The target is a bacterial protein annotated as containing a Phage-Barnase-EndoU-ColicinE5/D-RelE like nuclease 3 domain: MVLTMDVQIDIKEVTIEFNEEKNLLLKETRKISFDEIIEAIDKNQILDDIEHRDKKRYLQQKILVVRVKNYVYAILYVRDKKRGVIFLKTIYPSRVLTKKYIK

The starting binder is an antibody Fv, its heavy and light chains each numbered sequentially: VH: EVQLVQSGAEVKKPGESLKISCKGSGYTSTGLPVGWVRQMPGKGLEWMGIIFPGISIIRYSPSFQGQVTISADKSITTAYLQWSSLKASDTAMYYCARIDRPSPSDDKSLWGQGTLVTVSS VL: DIVMTQTPLSSPVTLGQPASISCRSSQSLSPIIAILFLSWLQQRPGQPPRLLIYEASFRASGVPDRFSGSGAGTDFTLKISRVEAEDVGVYYCMQSPDFLWTFGGGTKVEIK

The predicted pose of the binder on its target:
């Protein structure tokens, strides 16, 4: 069961950050950019916000599930609540998630 | 048909330099990334590094950083793997490859045919 | 460092019988993230590797449906439902997060 949260992010109070070198690599290798993901978020295209925890390593993995046109992307991110920042780490196009969320 | 075509087998002596090539053919973009993989005789696959010619970025595996040079000539869609001074332990098959998917509809990978490098006295 | 461990190292199989290959990652990932990173490669004797399975369970173009992949977290499986002579070779699992490629040690499938 995928954990489902309120997927609407308050853009007014949250700054979205990302690394520009990673952005260029994603555009080149996966034909998707953080800019496109941010645009989809602004257009209310978040499908899910998934949170998992590696019990052995005490790590928290957070994934935004975002639709861009007719395909679904997983965005690995971290949240810094003190700064009000969401930092986007990477983007994966996913046939698994596309089948799951688009019918 | 899109292919990665590698330069031919090499027989070398220790201390010699070598540059092997991997050329993309067909209608592949000249900026597409190319990874290099070593396979020592009878052994598994080892990632060496990757080049992104379109944005001039190179990433090396920690095990190969400083041991080889990866480069590309975008004008002829060719990536290179280069040693300044070969060792007998460099004897291996070397592949170039594109494993990452560039788009949601592209589920193919491309591998060159391999370049056998033999280093012996 | 991520280490990917494959078992068995060698799998001799009678023609027409099934084969099963396991891959275990040293890191535990969420089920969804783990699936996104996991691929299987086939290397026939004297040939370069080729992609068989991506995202743990999707067959690449041109791969026969006797190949199937499954798993999540740290444990993944490649199955060949009915082994044919052309399936002889070495099979590698692979994870490729953030442009870093990690290969398993390989499993040799051979006809006995």
């Amino acid at each position: 069961m995928v954990l489902t949260m309120d997927v609407q992010i308050d853009i007014k109070e949250v700054t979205i950050e990302f690394n520009e070198e990673k952005n260029l690599l994603l555009k080149e290798t996966r034909k998707i950019s953080f800019d496109e993901i941010i645009e989809a978020i602004d257009k209310n295209q978040i499908l899910d916000d998934i949170e998992h925890r590696d019990k052995k390593r005490y790590l928290q993995q957070k994934i935004l599930v975002v639709r861009v046109k007719n395909y679904v992307y997983a965005i690995l991110y971290v949240r810094d609540k003190k700064r009000g920042v969401i930092f986007l780490k990477t983007i994966y196009p996913s046939r698994v998630l596309t089948k799951k969320y688009i019918k | 048909e899109v292919q990665l075509v590698q330069s031919g087998a090499e027989v070398k002596k220790p201390g010699e330099s070598l540059k092997i090539s991997c050329k993309g053919s067909g209608y592949t973009s000249t900026g597409l990334p190319v990874g290099w993989v070593r396979q020592m005789p009878g052994k598994g696959l080892e990632w060496m590094g990757i080049i992104f010619p379109g944005i001039s970025i190179i990433r090396y595996s920690p095990s190969f950083q400083g041991q080889v040079t990866i480069s590309a000539d975008k004008s002829i869609t060719t990536a290179y793997l280069q040693w300044s001074s070969l060792k007998a332990s460099d004897t291996a098959m070397y592949y170039c490859a594109r494993i990452d998917r560039p788009s949601p509809s592209d589920d193919k990978s491309l591998w060159g045919q391999g370049t056998l490098v033999t280093v012996s006295s | 460092d991520i280490v990917m461990t494959q078992t068995p190292l060698s799998s001799p199989v009678t023609l027409g019988q099934p084969a099963s290959i396991s891959c275990r990652s040293s890191q535990s990932l969420s089920p969804i993230i783990a699936i996104l990173f996991l691929s299987w490669l086939q290397q026939r004797p004297g040939q370069p590797p080729r992609l068989l399975i991506y995202e743990a369970s999707f067959r690449a173009s041109g791969v026969p449906d006797r190949f199937s992949g499954s798993g999540a977290g740290t444990d993944f499986t490649l199955k060949i439902s009915r082994v044919e002579a052309e399936d002889v070779g070495v099979y590698y699992c692979m994870q490729s997060p953030d442009f870093l490629w990690t290969f398993g040690g390989g499993t040799k499938v051979e006809i006995k």

The site centres on two helical stretches of the target. The first, around Glu21 to Arg30, meets heavy CDR-H2 and light CDR-L3. The second, Arg95 to Lys99, meets light CDR-L2, as does the preceding Ser94. Light CDR-L1 and heavy CDR-H3 reach strand residues, including target Ile63, Tyr71 and Tyr92. Every structure and binding verdict here comes from computation, with no experiment behind it.

Heavy I55V with light S96D: good idea or bad idea for binding? Good idea; predicted affinity rises over the starting design. In CDR-H2, heavy Ile55 rests against target Leu24 and Leu25, while the shorter valine meets Leu24 and Glu28 on the same helix. Light position 96, in CDR-L3, only grazes target Arg30 before and after, though aspartate offers a complementary charge. Heavy Pro102 loses its contact with target Lys31. Either substitution could explain the gain, and both enter the current lead.

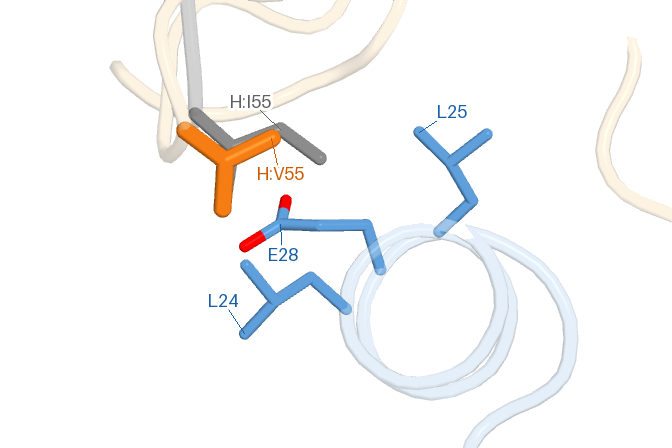
Heavy I55V beside target Leu24, Leu25 and Glu28, with the old side chain gray, the new one orange and the target residues blue. Only one of the repeated predictions is pictured each time, with dashes for its possible hydrogen bonds; the description keeps to bonds found in a majority of the models.

How does a candidate with heavy P102K and light P31E bind compared with the current lead? It is predicted to bind more weakly, so it is set aside. Heavy Pro102 in CDR-H3 only brushes target Pro93, and light Pro31 in CDR-L1 has no consistent partner. The candidate cannot be placed reliably on the target. The old contacts explain little, but these prolines may help hold their loops in shape.

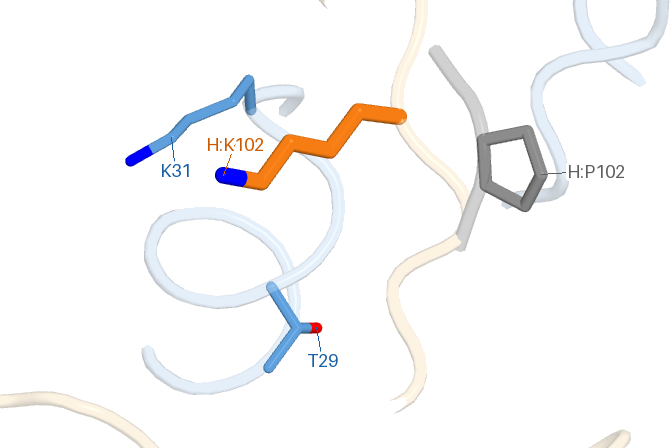
Heavy P102K, shown with target Thr29 and Lys31.

How would you describe the impact of light E55T on binding? Strongly negative, the prediction says. Light Glu55, in CDR-L2, hydrogen-bonds to target Ser94 and to the backbone of Arg95 and Val96, and lies against all three. A carboxylate suits the start of a helix, where backbone NH groups lack partners. Threonine is neutral and probably too short for this job, and no dependable bound structure emerges. The glutamate stays.

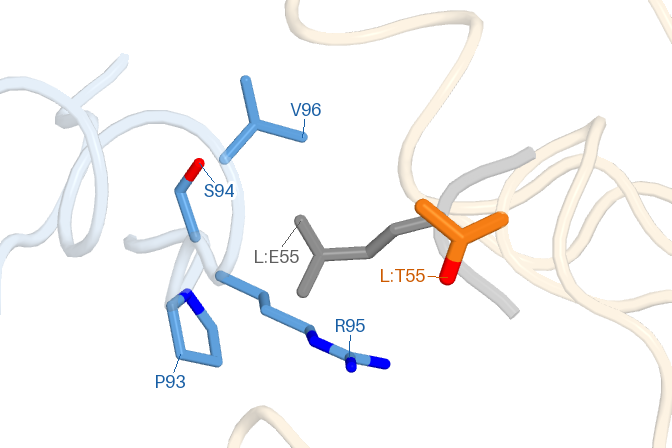
Light E55T, shown with target Pro93, Ser94, Arg95 and Val96.

Is light S30R with light D98Y a good idea or a bad one? A bad one; predicted binding drops sharply, and neither is kept. In the current lead, light Ser30 in CDR-L1 sits against target His52, and light Asp98 in CDR-L3 forms a salt bridge with target Lys22. Tyrosine cannot make that bridge, and arginine may crowd the histidine. With the candidate's placement uncertain, both explanations remain guesses.

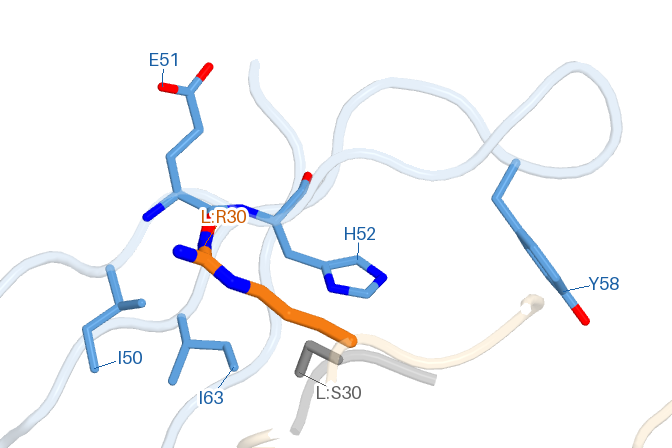
Light S30R among target residues including His52, Tyr58 and Ile63.

How does the light E55M, light F99Y candidate compare with the current lead? It is modelled as binding far more weakly, with no trustworthy pose, and is dropped. Methionine cannot reproduce the hydrogen bonds from light Glu55 to target Ser94, Arg95 and Val96. Light Phe99, in CDR-L3, nestles among target Lys22, Leu25, Thr29 and Arg30, where an added hydroxyl might fit poorly. Losing the glutamate could be enough, however, so this says little about tyrosine.

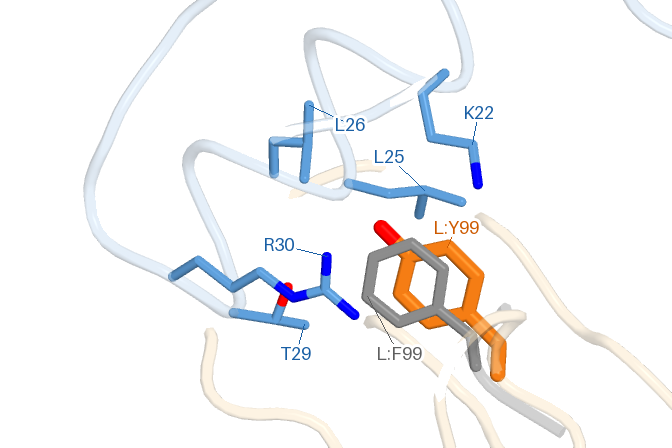
Light F99Y laid onto the earlier design's pose, with target Lys22, Leu25, Leu26, Thr29 and Arg30.

What impact would you expect from light L29I with light F99D? Negligible, by the computed ranking. Light position 29, in CDR-L1, trades a glancing contact with target Tyr58 for equally faint ones with His52 and Arg53. Light Asp99 gives up the aromatic packing but forms salt bridges with target Lys22 and Arg30, while heavy Val55 loses touch with target Glu28. Charge pairing plausibly makes up for the missing ring. The current lead is unchanged.

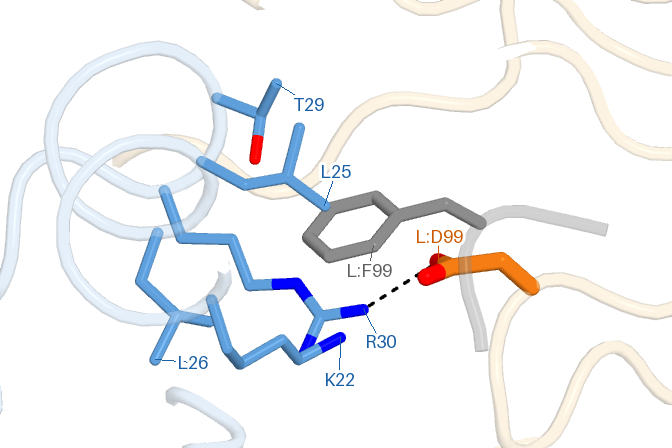
Light F99D, shown with target Lys22, Leu25, Leu26, Thr29 and Arg30.

Heavy D107R plus light S30P: good or bad for binding? Good; modelled affinity rises, and both are carried forward. Heavy Asp107, in CDR-H3, has no regular partner, whereas arginine just reaches target Pro93. Light Pro30 keeps the contact with target His52, adds Tyr58 and may stiffen CDR-L1. Heavy Val55 loses target Glu28, but heavy Pro104 gains target Tyr73, and heavy Ser105 gains target Tyr71 and Arg95. CDR-H3 seems to settle more closely, though neither substitution can take sole credit.

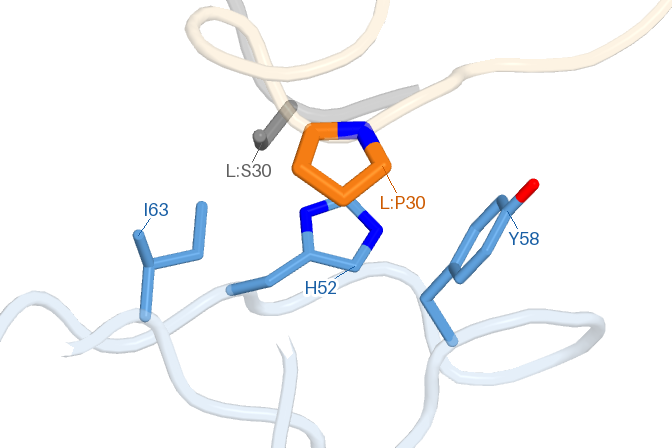
Light S30P beside target His52, Tyr58 and Ile63.

How does heavy V55W bind relative to the current lead? Far more weakly, according to the prediction, so valine stays. Heavy Val55 leans on target Leu24, but tryptophan finds no lasting contact and the binder shifts. Heavy Phe52 loses target Thr29, and heavy Ile57 loses target Glu21 and Leu25. A new salt bridge from light Asp98 to target Lys89 does not compensate. The large ring probably prevents CDR-H2 from lying against the helix.

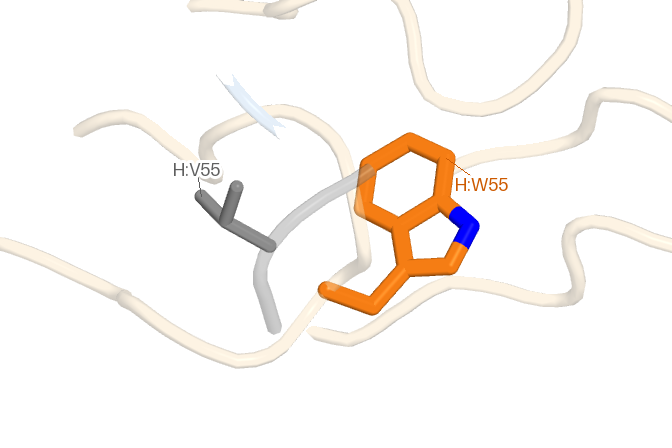
Heavy V55W, with the old binder laid onto the new pose and no target residue close enough to draw.

How would you describe the effect of heavy T30R with heavy R101Y? Positive for predicted binding, and both join the current lead. Heavy position 30, in CDR-H1, makes no consistent contact either way. In CDR-H3, heavy Arg101 hydrogen-bonds to the backbone of target Thr29 and touches Arg30 and Pro93, bringing two positive charges close together. Tyrosine packs against all three without that repulsion, and light Asp96 gains a backbone hydrogen bond with target Arg30. Charge relief is a likely explanation, although the substitutions are not tested separately.

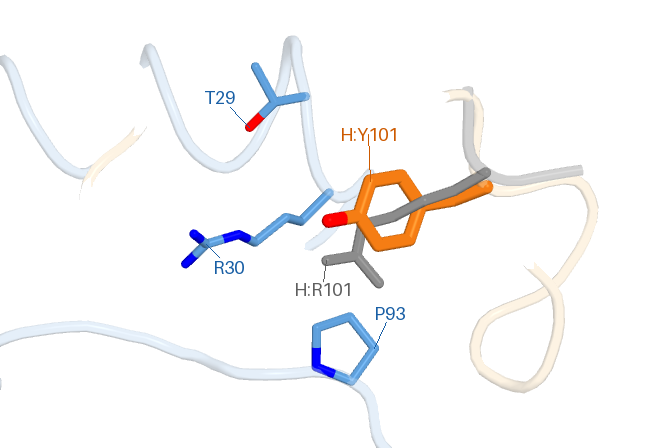
Heavy R101Y beside target Thr29, Arg30 and Pro93.

Heavy S105E: good idea or bad idea? Neither, really. Predicted binding holds steady, and serine is retained. Heavy Ser105, in CDR-H3, contacts target Tyr71 and Arg95. Glutamate keeps both, reaches target Thr98 and forms a salt bridge with Lys103. The cost of stripping water from the charges and fixing flexible side chains may cancel what the bridge offers.

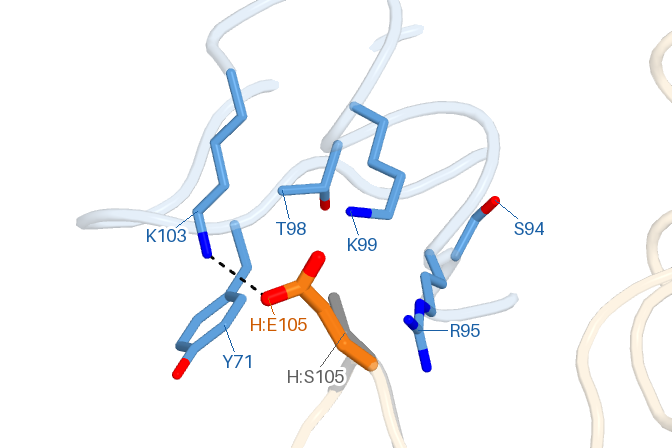
Heavy S105E among target residues including Tyr71, Arg95, Thr98 and Lys103.

How does a candidate carrying heavy R107L and light E55Q compare with the current lead? Its computed binding is weaker, and it is not kept. Heavy Arg107 by now hydrogen-bonds to the backbone of target Pro93, while leucine holds no stable contact. Light Gln55 bonds to the backbone of target Pro93 and Arg95 but lacks glutamate's bonds to Ser94 and Val96. Heavy-chain contacts also rearrange around target Thr29 and Tyr71, and heavy Ser105 leaves target Arg95. Both substitutions remove a charge and alter hydrogen bonding, so either may be responsible.

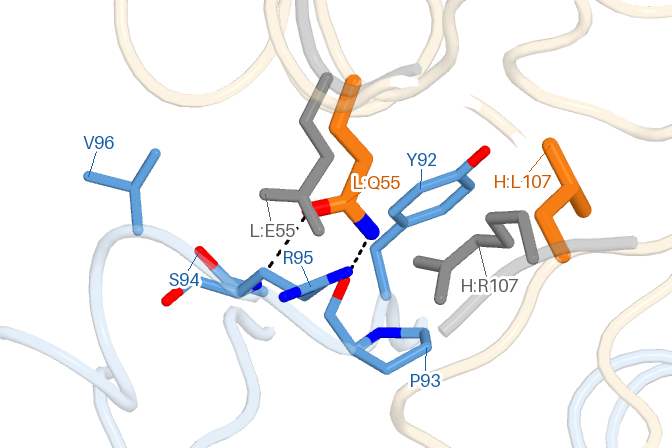
Light E55Q and heavy R107L, shown with target Tyr92 through Val96.

What is the impact of light I33M with light D98K? Most likely negligible, going by the prediction. Light Ile33, in CDR-L1, touches target Ile63 and Tyr92; methionine touches Ile63 and Leu76, and light Pro30 also reaches that leucine. Light Lys98 forfeits the salt bridge with target Lys22 and only skims it. Either that bridge contributes little or the new hydrophobic packing offsets its loss. The current lead stands.

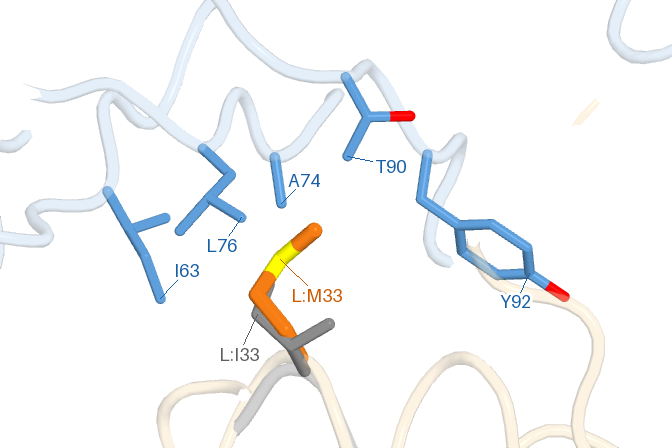
Light I33M among target residues including Ile63, Leu76 and Tyr92.

Is heavy S103W with light P30E good or bad for binding? Bad; predicted affinity falls steeply, and both are discarded. Heavy Ser103, in CDR-H3, lies against target Tyr71, but tryptophan finds no steady partner. Light Glu30 exchanges proline's contact with target Tyr58 for packing and a hydrogen bond with His52. Meanwhile heavy Tyr101, Pro104 and Ser105 lose target Thr29, Tyr73 and Arg95, respectively. Bulk may unseat CDR-H3, and removing proline may loosen CDR-L1.

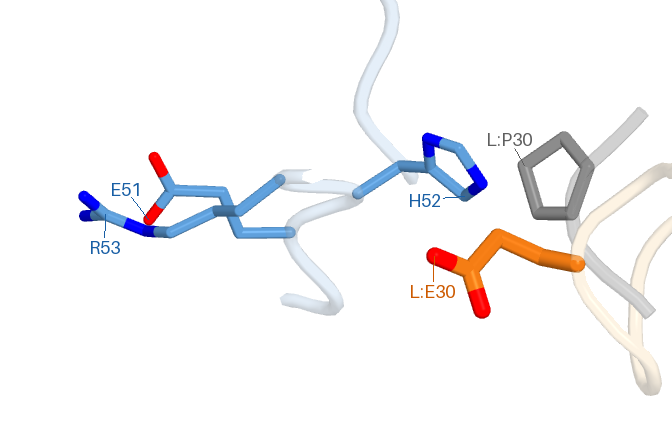
Light P30E, with the old binder laid onto the new pose, beside target Glu51, His52 and Arg53.

How does light E55D with light D96R bind next to the current lead? It is expected to bind much more weakly, and its position on the target is unresolved. Aspartate keeps the charge of light Glu55 but may fall short of target Ser94, Arg95 and Val96. Light Asp96 has a backbone hydrogen bond with target Arg30, and arginine there would bring like charges together. Either could do the damage, and neither is adopted.

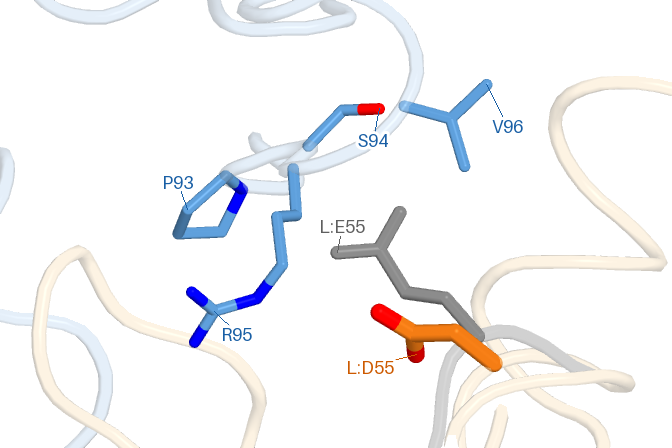
Light E55D, shown with target Pro93, Ser94, Arg95 and Val96.

How would you judge the effect of heavy P104Y with light F37Y? Strongly negative for modelled binding, so the current lead remains. Heavy Pro104, in CDR-H3, sits against target Tyr71 and Tyr73, and its replacement retains only Tyr71. Heavy Tyr101 also loses target Thr29. Light position 37, in CDR-L1, touches target Arg30 and Tyr92 with either ring. The contacts suggest a disturbed CDR-H3, but the added hydroxyl on the light chain could also carry a cost.

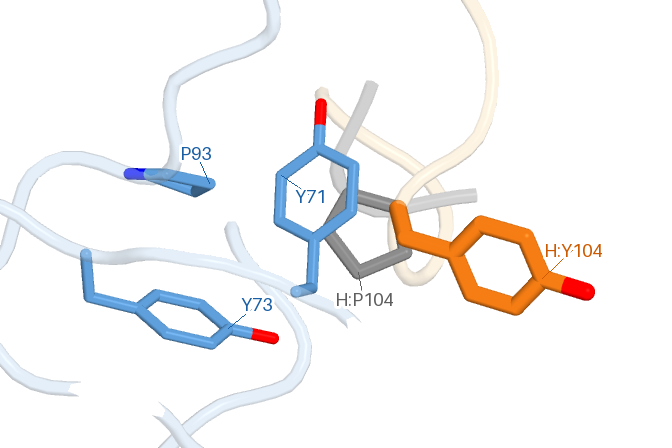
Heavy P104Y beside target Tyr71, Tyr73 and Pro93.

Light F37I: good idea or bad idea? Good idea; computed affinity rises, and this candidate becomes the current lead. Light Phe37 touches target Arg30 and Tyr92, whereas isoleucine touches only Tyr92, so the contacts alone do not explain the gain. A smaller hydrophobic side chain may ease crowding, which would also fit the poor showing of the candidate with tyrosine here.

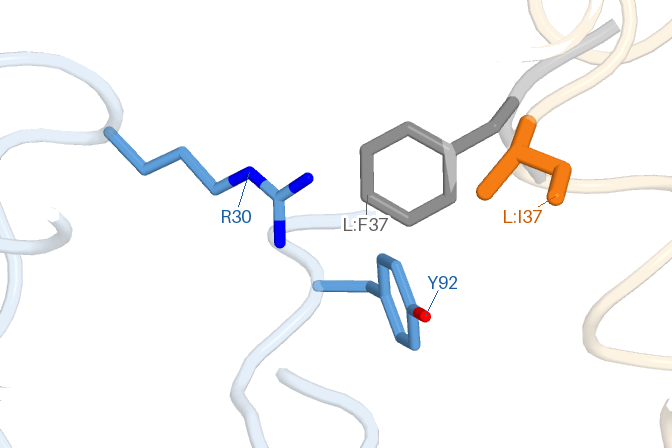
Light F37I beside target Arg30 and Tyr92.

How does heavy S105W with light F99D bind compared with the current lead? It is predicted to bind more weakly and is set aside. Heavy Trp105 adds target Thr98 and Lys99 to serine's contacts, and heavy Gly54 gains a backbone hydrogen bond with target Glu28. Light Asp99 again trades broad packing along the first helix for salt bridges with target Lys22 and Arg30, but this time light Asp98 loses its own bridge to that lysine. The earlier candidate with light F99D comes out level, so the cost may lie in the tryptophan or in neighbouring aspartates competing in this setting.

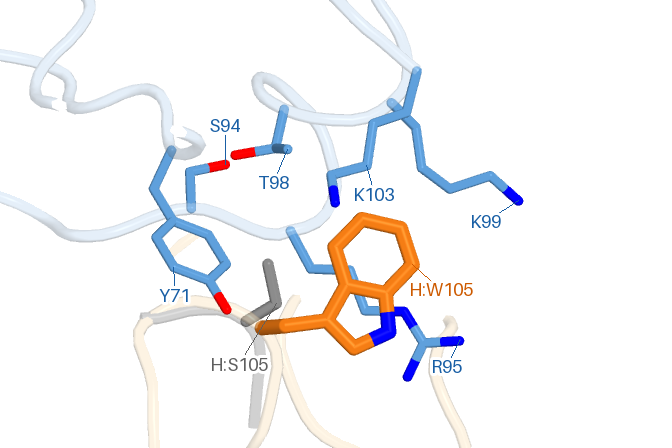
Heavy S105W among target residues including Tyr71, Arg95, Thr98 and Lys99.

The best design overall carries heavy T30R, I55V, R101Y and D107R with light S30P, F37I and S96D. It ranks far above the start in predicted binding, and its interface is modelled with confidence.

Its sequence is: VH: EVQLVQSGAEVKKPGESLKISCKGSGYTSRGLPVGWVRQMPGKGLEWMGIIFPGVSIIRYSPSFQGQVTISADKSITTAYLQWSSLKASDTAMYYCARIDYPSPSDRKSLWGQGTLVTVSS VL: DIVMTQTPLSSPVTLGQPASISCRSSQSLPPIIAILILSWLQQRPGQPPRLLIYEASFRASGVPDRFSGSGAGTDFTLKISRVEAEDVGVYYCMQDPDFLWTFGGGTKVEIK

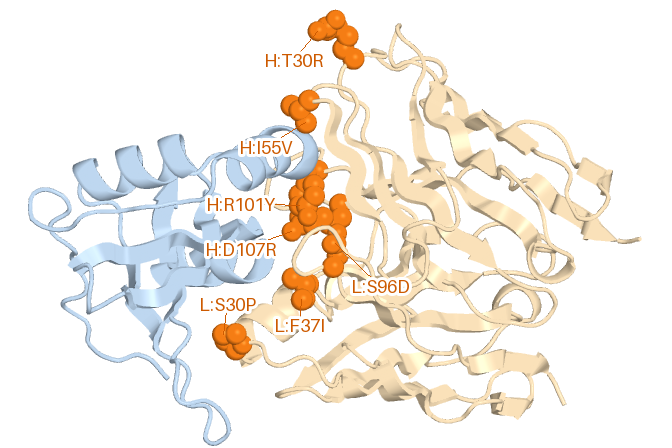
The whole final complex, with the target pale blue, the binder pale orange and the side chains that differ from the start as orange spheres.

What, then, does this target want from a binder? The predictions most clearly favor glutamate at light 55, with the charge and reach to bond to target Ser94 and the backbone of Arg95 and Val96. Every candidate replacing it fares worse, although only threonine is tested alone. Around target Arg30, they favor neutral or acidic partners such as heavy Tyr101 and light Asp96. Light Phe99 covers the adjoining helix surface, and aspartate there offers no demonstrated advantage.

Elsewhere they favor compact hydrophobic side chains: valine at heavy 55 against target Leu24, and isoleucine at light 37 against target Tyr92. Paired substitutions also support proline at light 30 near target His52, small residues at heavy 103 and 104 against target Tyr71, and arginine at heavy 107 for the backbone of target Pro93. The predictions argue against large rings at heavy 55 and probably at heavy 103 and 104, against removing the CDR-L1 and CDR-H3 prolines, and against positive charge beside target Arg30.